The target is L-rhamnose mutarotase from Mediophyceae.

Target sequence: MPRRFFLKATLRPEKEQAYIDEHDNIYPEVSKGLRSAGVINLHIWKEALQLFMLIEMEDDKDLSVFGEGSDYRKSSPRVVEWEDKMATEFHSGWTQIEEIHSSDNWK

Starting nanobody, numbered sequentially along the chain: QVQLQESGGGLVQAGESLRLSCAASGGTSKILILGWFRQAPGKEREFVASIWANGDYTYAMDFVKGRFTISRDNSKNTLYLQMNSLKPEDTAVYYCAASVRLGYGVKEEEYDYWGQGTQVTVSS

Predicted structure:
């Protein structure tokens, strides 16, 4: 069964449209790197300056695929450039939100 | 609030080993990354090694690779740093740190909670 992770971040003031525009033109190396790291789906929602991200990953993967020295980070210098840009120009760090229920566990 | 308490520091001779421990308490379920940093006198604090909270993925700097091993005991919420083949240049205050943020796991600014440090002194 795919694994899922839910995270939040705070967007910097006046960066809303720029953030959307950047993702409309996401570096191909990032999208390929995410898929190769085991990301099945990645969705980002925004309400005002709050960002919410849902990541669905392959069963044997977790958020450590994004760490220093990982295959994701090593896949291209463009991945490192992208992640640094997001963290410095656009938003706070992503923090995980606890999942308290899933219908997958209901009978 | 996450609280971190280091222990295990001390004086050792070059070539000897030492194991540092870090007890974590308070709100630990939100921790994504645990790490060790060190600060030698007159120098800036530097990253040593990190481990992701699931316990499987680790990363360590080249200057300690092969000598230091980071690990954790999930049942005790305890982080360890096994330091082998110690050298005088390893002399520093060692800090345990925790991050609740997704990131590289090597940058000081990514870590939200810090212990008070434990002194390691390596004599030649």
């Amino acid at each position: 069964m795919p694994r899922r992770f839910f995270l939040k971040a705070t967007l910097r003031p006046e960066k809303e449209q720029a953030y959307i525009d950047e993702h409309d033109n996401i570096y191909p190396e990032v999208s390929k790197g995410l898929r190769s790291a085991g990301v099945i789906n990645l969705h980002i929602w925004k309400e005002a300056l709050q960002l919410f991200m849902l990541i669905e990953m392959e069963d044997d993967k977790d958020l450590s695929v994004f760490g220093e020295g990982s295959d994701y980070r090593k896949s291209s210098p463009r991945v490192v450039e992208w992640e640094d840009k997001m963290a410095t120009e656009f938003h706070s760090g992503w923090t995980q939100i606890e999942e308290i229920h899933s219908s997958d566990n209901w009978k | 609030q996450v609280q971190l308490q280091e222990s295990g520091g001390g004086l050792v001779q070059a070539g000897e080993s030492l194991r540092l421990s870090c007890a974590a308490s308070g709100g630990t379920s939100k921790i994504l990354i645990l790490g060790w940093f060190r600060q030698a006198p007159g120098k800036e604090r530097e990253f040593v090694a990190s481990i992701w909270a699931n316990g499987d993925y680790t990363y360590a700097m080249d200057f300690v690779k092969g000598r230091f091993t980071i690990s954790r005991d999930n049942s005790k919420n305890t982080l360890y740093l096994q330091m082998n083949s110690l050298k005088p240049e390893d002399t520093a205050v060692y800090y345990c740190a925790a991050s609740v943020r997704l990131g590289y796991g090597v940058k000081e600014e990514e870590y939200d909670y810090w212990g008070q440090g434990t002194q390691v002194t390596v004599s030649s």

All structures and outcomes here are computed rather than measured, with binding predicted from how a model scores the interface.

The first candidate is L102F, in CDR3, and its predicted effect is strongly negative. In the starting design, our initial baseline, L102 rests against the target's L7, F66 and W94 and forms a backbone-to-backbone hydrogen bond with W94. With phenylalanine, the model cannot place the binder reliably. The side chain is still hydrophobic, so the likely trouble is the size and shape of the ring.

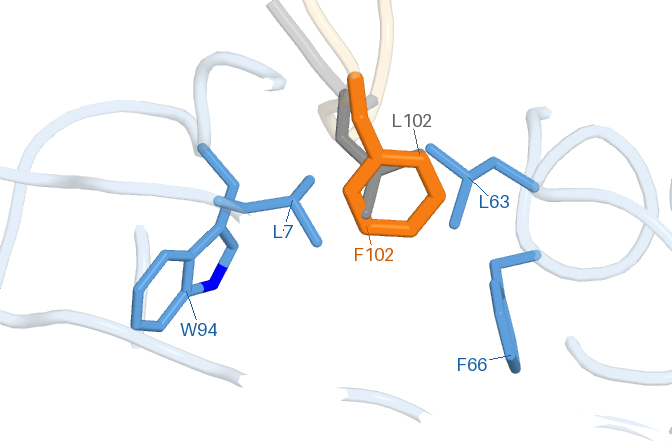
L102F beside target L7, L63, F66 and W94, with the old side chain in gray, the new one in orange and target residues in blue. In every panel, a dashed line is a polar contact in that particular model; the text follows the consensus of the predictions, so the two can differ.

W52Q, in CDR2, ranks far worse than the baseline. The binder's W52 lies against target L63 and S64, in a helix, and G67, in the loop that follows. The glutamine variant has no dependable pose, plausibly because a slim polar chain cannot replace the broad face of an indole.

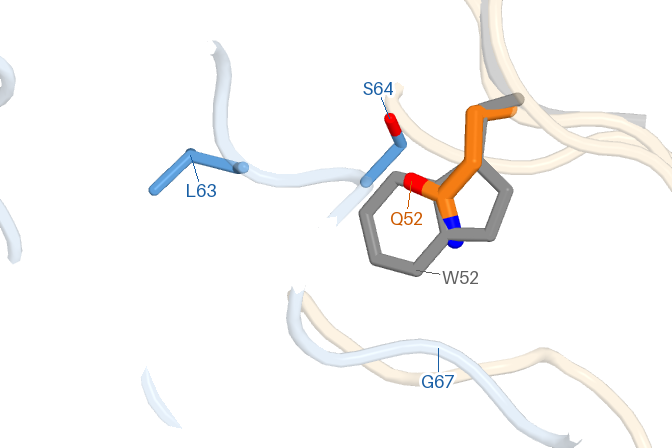
W52Q, overlaid on the baseline pose, near target L63, S64 and G67.

L102H is expected to be a much weaker binder, and no convincing complex emerges. Histidine brings a rigid, polar ring to the spot where leucine meets target L7, F66 and W94. Taken with phenylalanine, it suggests that this patch accommodates rings poorly.

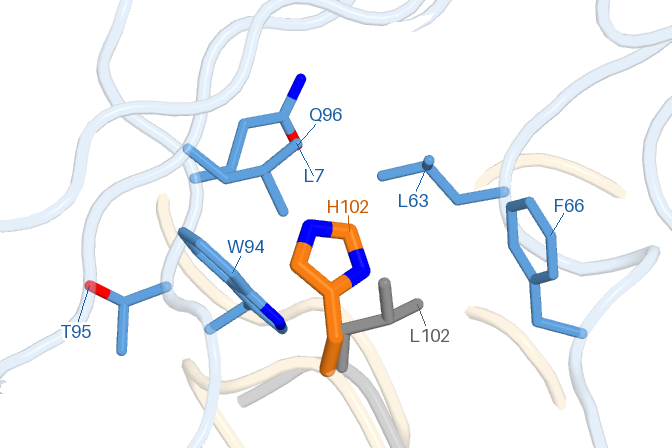
L102H, superimposed on the baseline pose, with target L7, F66, W94 and their neighbors.

The double edit W52T/V100S is far inferior by the score, and its placement is uncertain. It removes the tryptophan covering target L63, S64 and G67, along with a CDR3 valine that only grazes target W94, T95 and Q96. The tryptophan is the likelier culprit, though this candidate cannot separate the two.

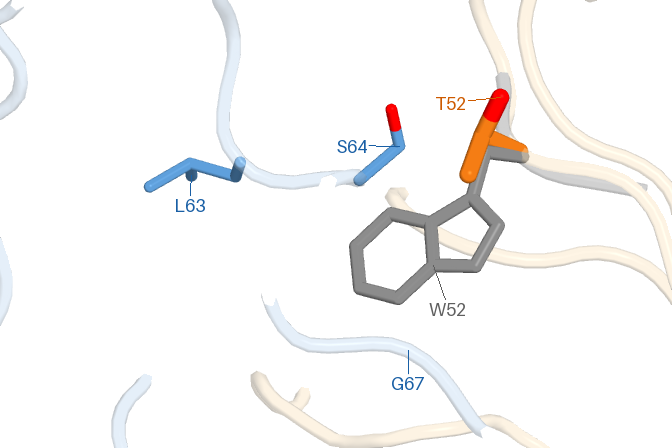
The W52T edit, overlaid on the baseline pose, by target L63, S64 and G67.

With L102V, the predicted effect is positive. Valine keeps leucine's packing against target F66 and W94 and the backbone bond to W94, but no longer reaches L7. Losing a contact does not explain a gain; perhaps the compact, beta-branched residue suits the backbone shape here. L102V enters the baseline.

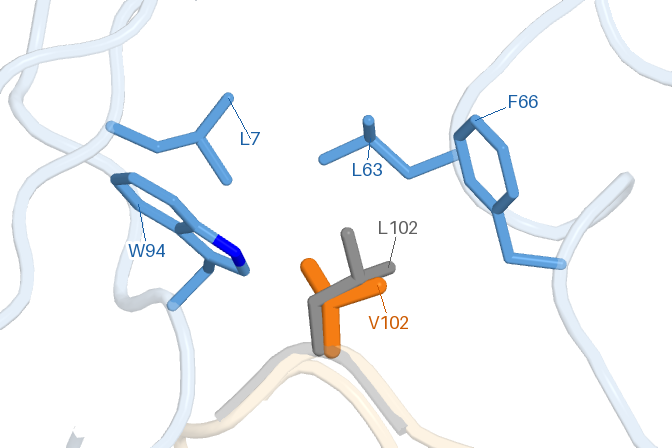
L102V among target L7, L63, F66 and W94.

Y104E, also in CDR3, ranks much worse. The binder's tyrosine makes a backbone-to-backbone hydrogen bond with target E68, packs against E68 and R73, and hydrogen-bonds to R73 and D84. Glutamate yields no credible pose. Although it could pair with R73, its negative charge would lie near both E68 and D84, so repulsion is a reasonable inference.

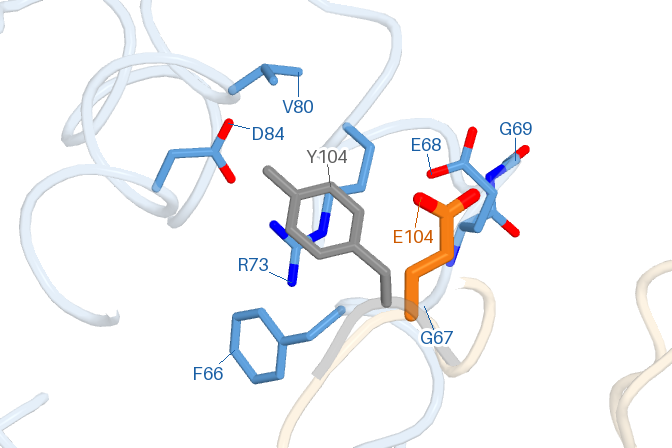
Y104E, placed on the baseline pose, with target E68, R73, D84 and surrounding residues.

In CDR1, L32F has a strongly negative predicted effect. Leucine, which leans on target Q96 in the starting complex, gives way to a larger, stiffer side chain, and the model loses confidence in the docking. The ring may fit awkwardly at this edge of the interface.

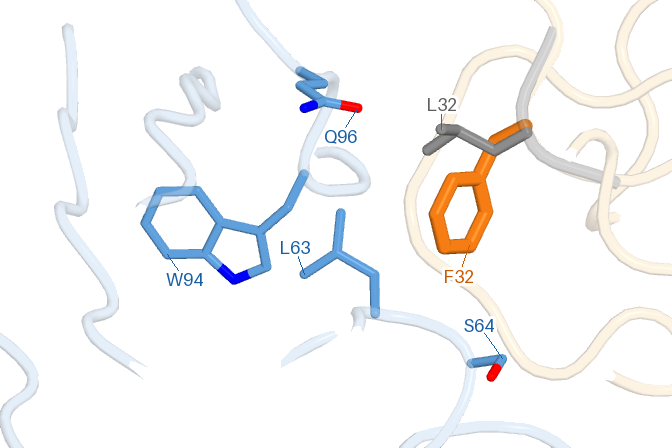
L32F, overlaid on the baseline pose, near target L63, S64, W94 and Q96.

N54V, in CDR2, ranks about level with the baseline and is not kept. Asparagine and valine both merely brush target D62. A side chain so loosely engaged can apparently go from polar to hydrophobic with little consequence.

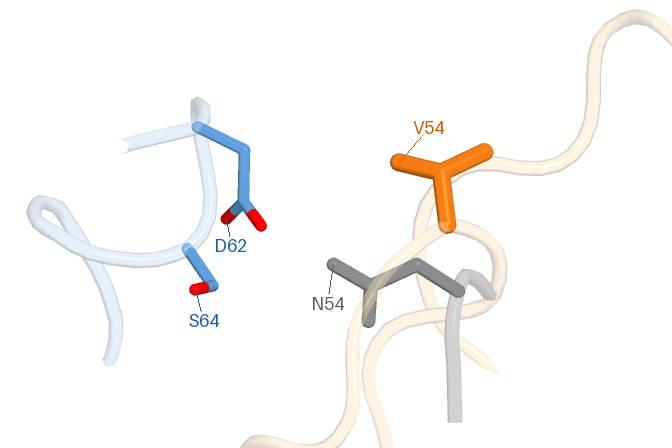
N54V next to target D62 and S64.

G103E is predicted to bind far more weakly. This CDR3 glycine makes only glancing contact with target F66, G67 and R73, yet with glutamate no trustworthy complex is found. A lightly contacting position need not have room to spare, and a long, charged side chain may be hard to fit between the two proteins.

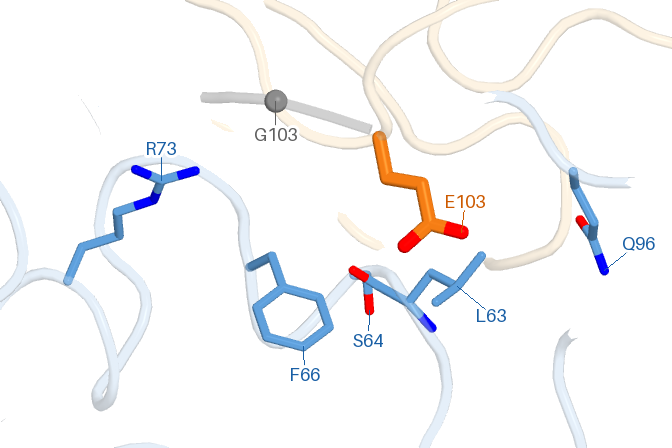
G103E, superimposed on the baseline pose, with target F66, R73 and nearby residues.

The pair G103A/Y104N is superior by the score. Alanine, like glycine, just skims target F66, G67 and R73. Asparagine retains the backbone bond to target E68 and the packing on E68 and R73, while giving up tyrosine's hydrogen bonds to R73 and D84, which are evidently dispensable here. The contacts do not account for the improvement. Alanine might steady the loop, but neither edit can be credited alone, and both join the baseline.

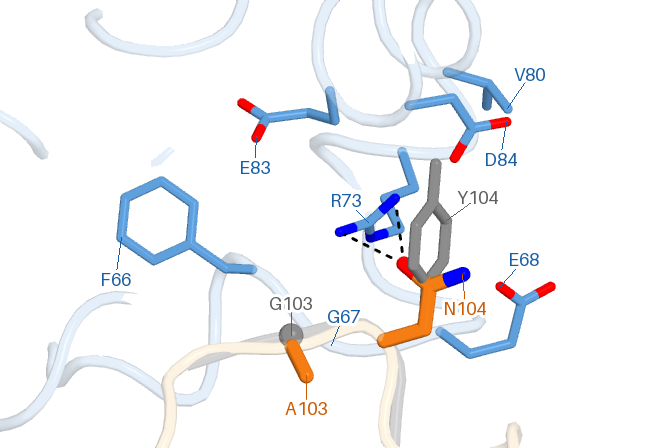
G103A/Y104N with target residues including F66, G67, E68, R73 and D84.

For Y59N/V106K, the predicted effect is large and negative. The binder's Y59, in CDR2, packs against target E68 and G69, and its V106, in CDR3, also packs against E68. Neither replacement holds a lasting contact, even though lysine could in principle pair with that glutamate.

The binder also shifts. Its W52 leaves target G67, and its Y57 loses hydrogen bonds to the backbone of target E68 and G69. Instead, binder S29 bonds to the backbone of target E99, while binder K30 bonds through its backbone to Q96 and rests on E98. These new contacts seem a poor trade for the grip on the E68 loop, though the share of each edit is unknown.

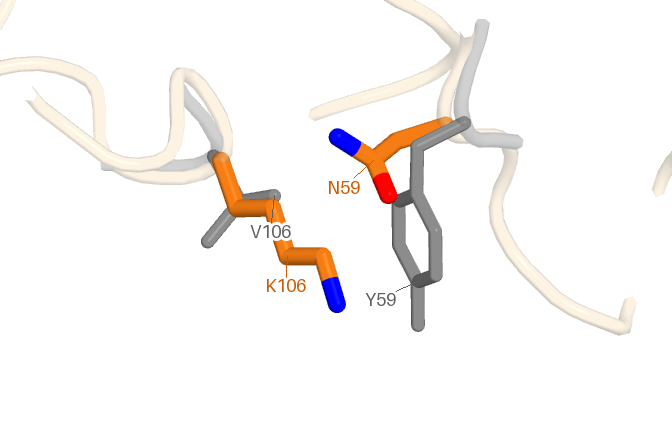
Y59N/V106K, with the old binder overlaid on the new pose and no target residue close enough to draw.

N54K leaves the prediction essentially unchanged, so the baseline stands. Lysine grazes target D62, as asparagine does, and also Q96, but forms no salt bridge. Placing opposite charges near each other does not guarantee a useful interaction.

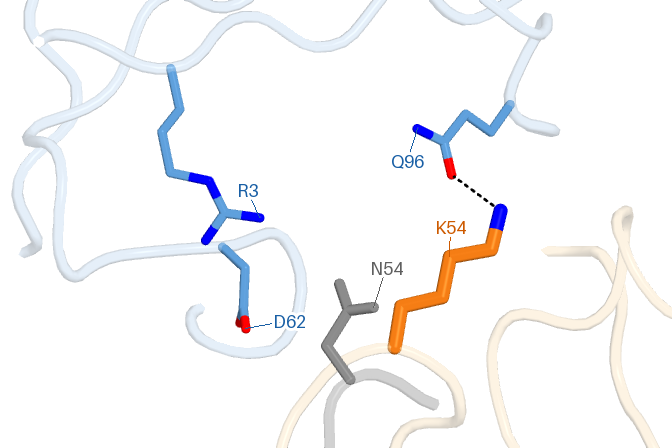
N54K near target R3, D62 and Q96.

V102E/N104Y is far inferior by the score and has no reliable pose. It puts a carboxylate where valine meets target F66 and W94, and restores tyrosine where asparagine meets target E68 and R73. Burying charge against aromatic residues is the more probable cause, since earlier baselines tolerate Y104, although never alongside A103.

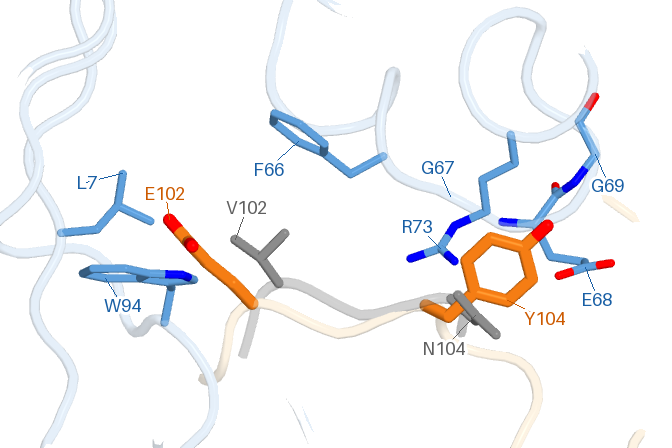
V102E/N104Y, laid over the baseline pose, with target residues including F66, E68, R73 and W94.

G55S, in CDR2, is expected to be a stronger binder. Glycine has no persistent contact with the target, whereas serine hydrogen-bonds to target S64, a residue already touched by the binder's W52 and Y57. Binder L32 loses some packing against target L63, but the new bond plausibly outweighs that. G55S is carried forward.

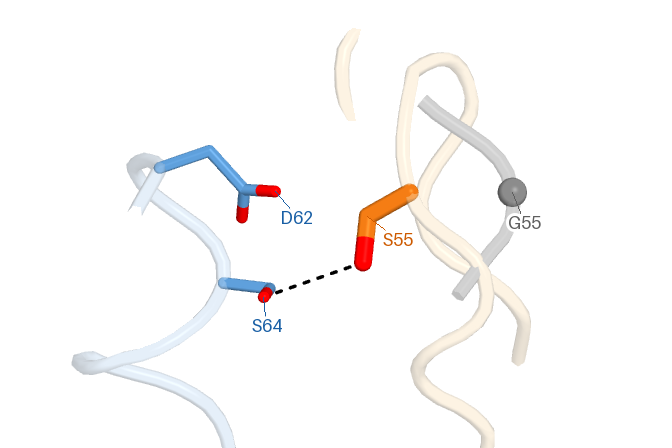
G55S beside target D62 and S64.

W52F ranks worse than this baseline. Phenylalanine reaches the same target residues as tryptophan, L63, S64 and G67, and unlike glutamine it preserves a defined pose. An aromatic face thus seems to do part of the job, with the smaller ring presumably covering the surface less fully.

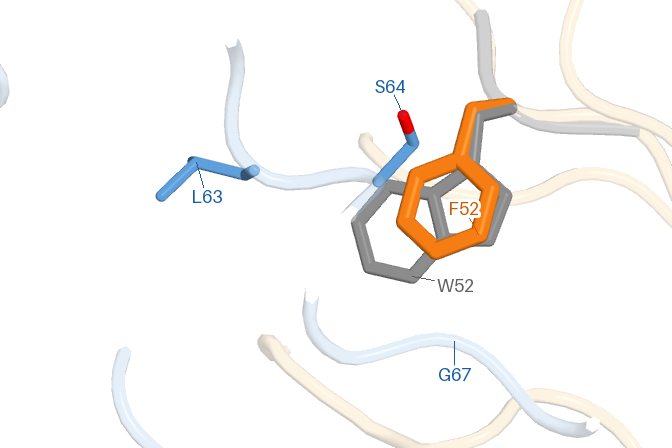
W52F against target L63, S64 and G67.

The reversion V102L has a roughly neutral predicted effect, and valine stays. Leucine regains target L7 and keeps F66 and the backbone bond to W94, but loses the packing on W94. Nearby, binder N104 gains a hydrogen bond to target E68. Valine's earlier advantage therefore appears to depend on the rest of the binder, which has since changed at positions 55, 103 and 104.

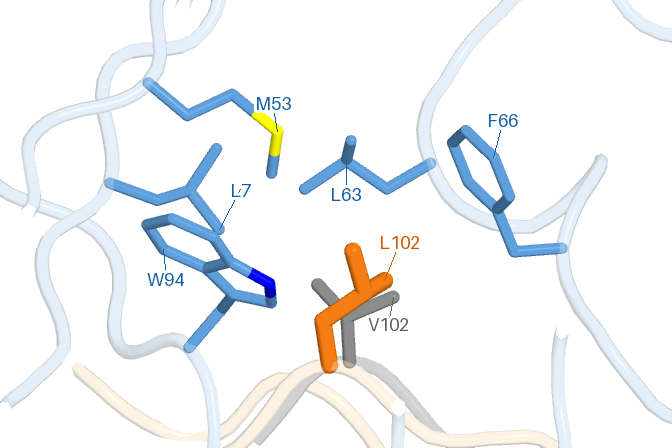
V102L among target L7, M53, L63, F66 and W94.

R101L/N104I, both in CDR3, is expected to be a weaker binder. Leucine packs on target G93 as arginine does, and isoleucine keeps asparagine's backbone bond to target E68 and packing on E68 and R73. The differences lie elsewhere: binder V102 now reaches target L7, but binder K107 loses its salt bridge to target D84. That loss may explain the decline, which cannot be assigned to either edit alone.

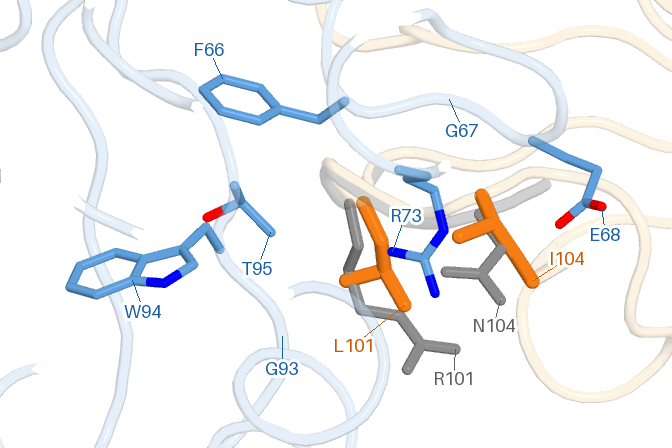
R101L/N104I with target residues including E68, R73, G93 and W94.

L32F, tried on the current baseline, is inferior by the score, though this time the binder has a defined pose. Leucine here only lightly touches target L63, W94 and Q96. Phenylalanine packs against target L7, L63, T95 and Q96, and binder V102 gains contact with L7. The added contacts do not explain the drop. As before, the ring may fit awkwardly, a reminder that touching more of the target is no assurance of fitting it better.

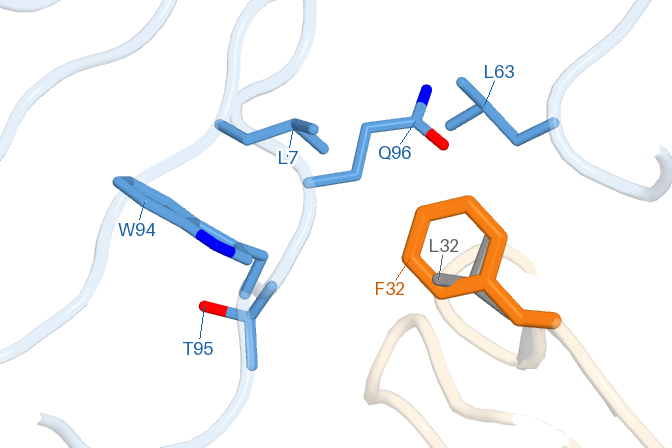
L32F beside target L7, L63, W94, T95 and Q96.

W52T on its own ranks far worse. Threonine is probably too small to replace tryptophan across target L63, S64 and G67, and the model finds no secure placement. In this baseline, at least, the edit does that damage without any help from V100S.

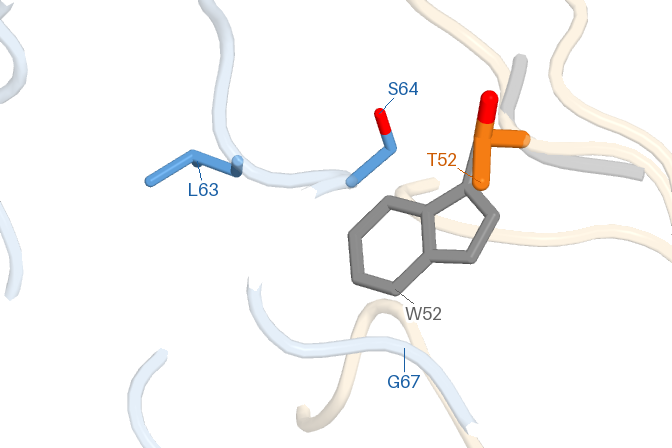
W52T, overlaid on the baseline pose, near target L63, S64 and G67.

The best design overall is the baseline carrying G55S/L102V/G103A/Y104N. It ranks far better than the starting nanobody, and its predicted interface is moderately confident.

Final sequence: QVQLQESGGGLVQAGESLRLSCAASGGTSKILILGWFRQAPGKEREFVASIWANSDYTYAMDFVKGRFTISRDNSKNTLYLQMNSLKPEDTAVYYCAASVRVANGVKEEEYDYWGQGTQVTVSS

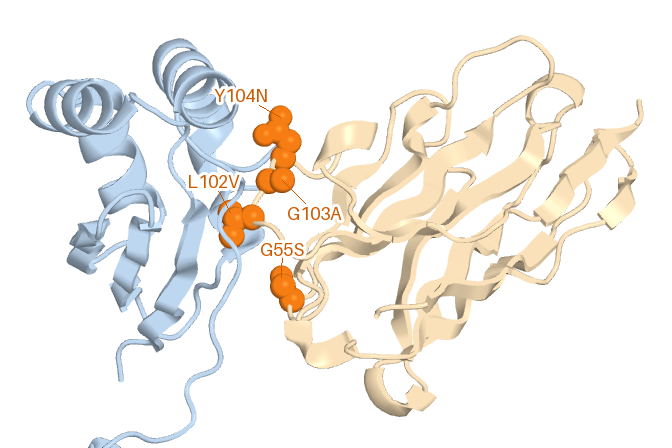
The whole final complex, with the target in pale blue, the binder in pale orange and side chains that differ from the start as orange spheres.

The predictions favor a binder that holds the target's L63 to S70 stretch with CDR2. Position 52 needs a broad aromatic side chain over target L63, S64 and G67, with tryptophan the best of those tried. Serine at 55 adds a hydrogen bond to target S64. Binder Y57, never edited, bonds to the backbone of target E68, G69 and S70, while binder Y59 and V106 pack against the same loop and are best retained, as replacing them together displaces the binder.

In CDR3, the model prefers a modest aliphatic residue at 102, valine or leucine, against target F66 and with its backbone bonded to target W94. A small residue at 103 and a neutral, hydrogen-bonding one at 104 suit the surface around target E68 and R73, with alanine and asparagine the favored pair. Binder R101 against target G93 and the salt bridge from binder K107 to target D84 also look worth preserving, while position 54 tolerates both substitutions tried.

The changes to avoid, by these predictions, are a smaller side chain at 52, rings at 102, phenylalanine at 32, and glutamate at 103, 104 and probably 102.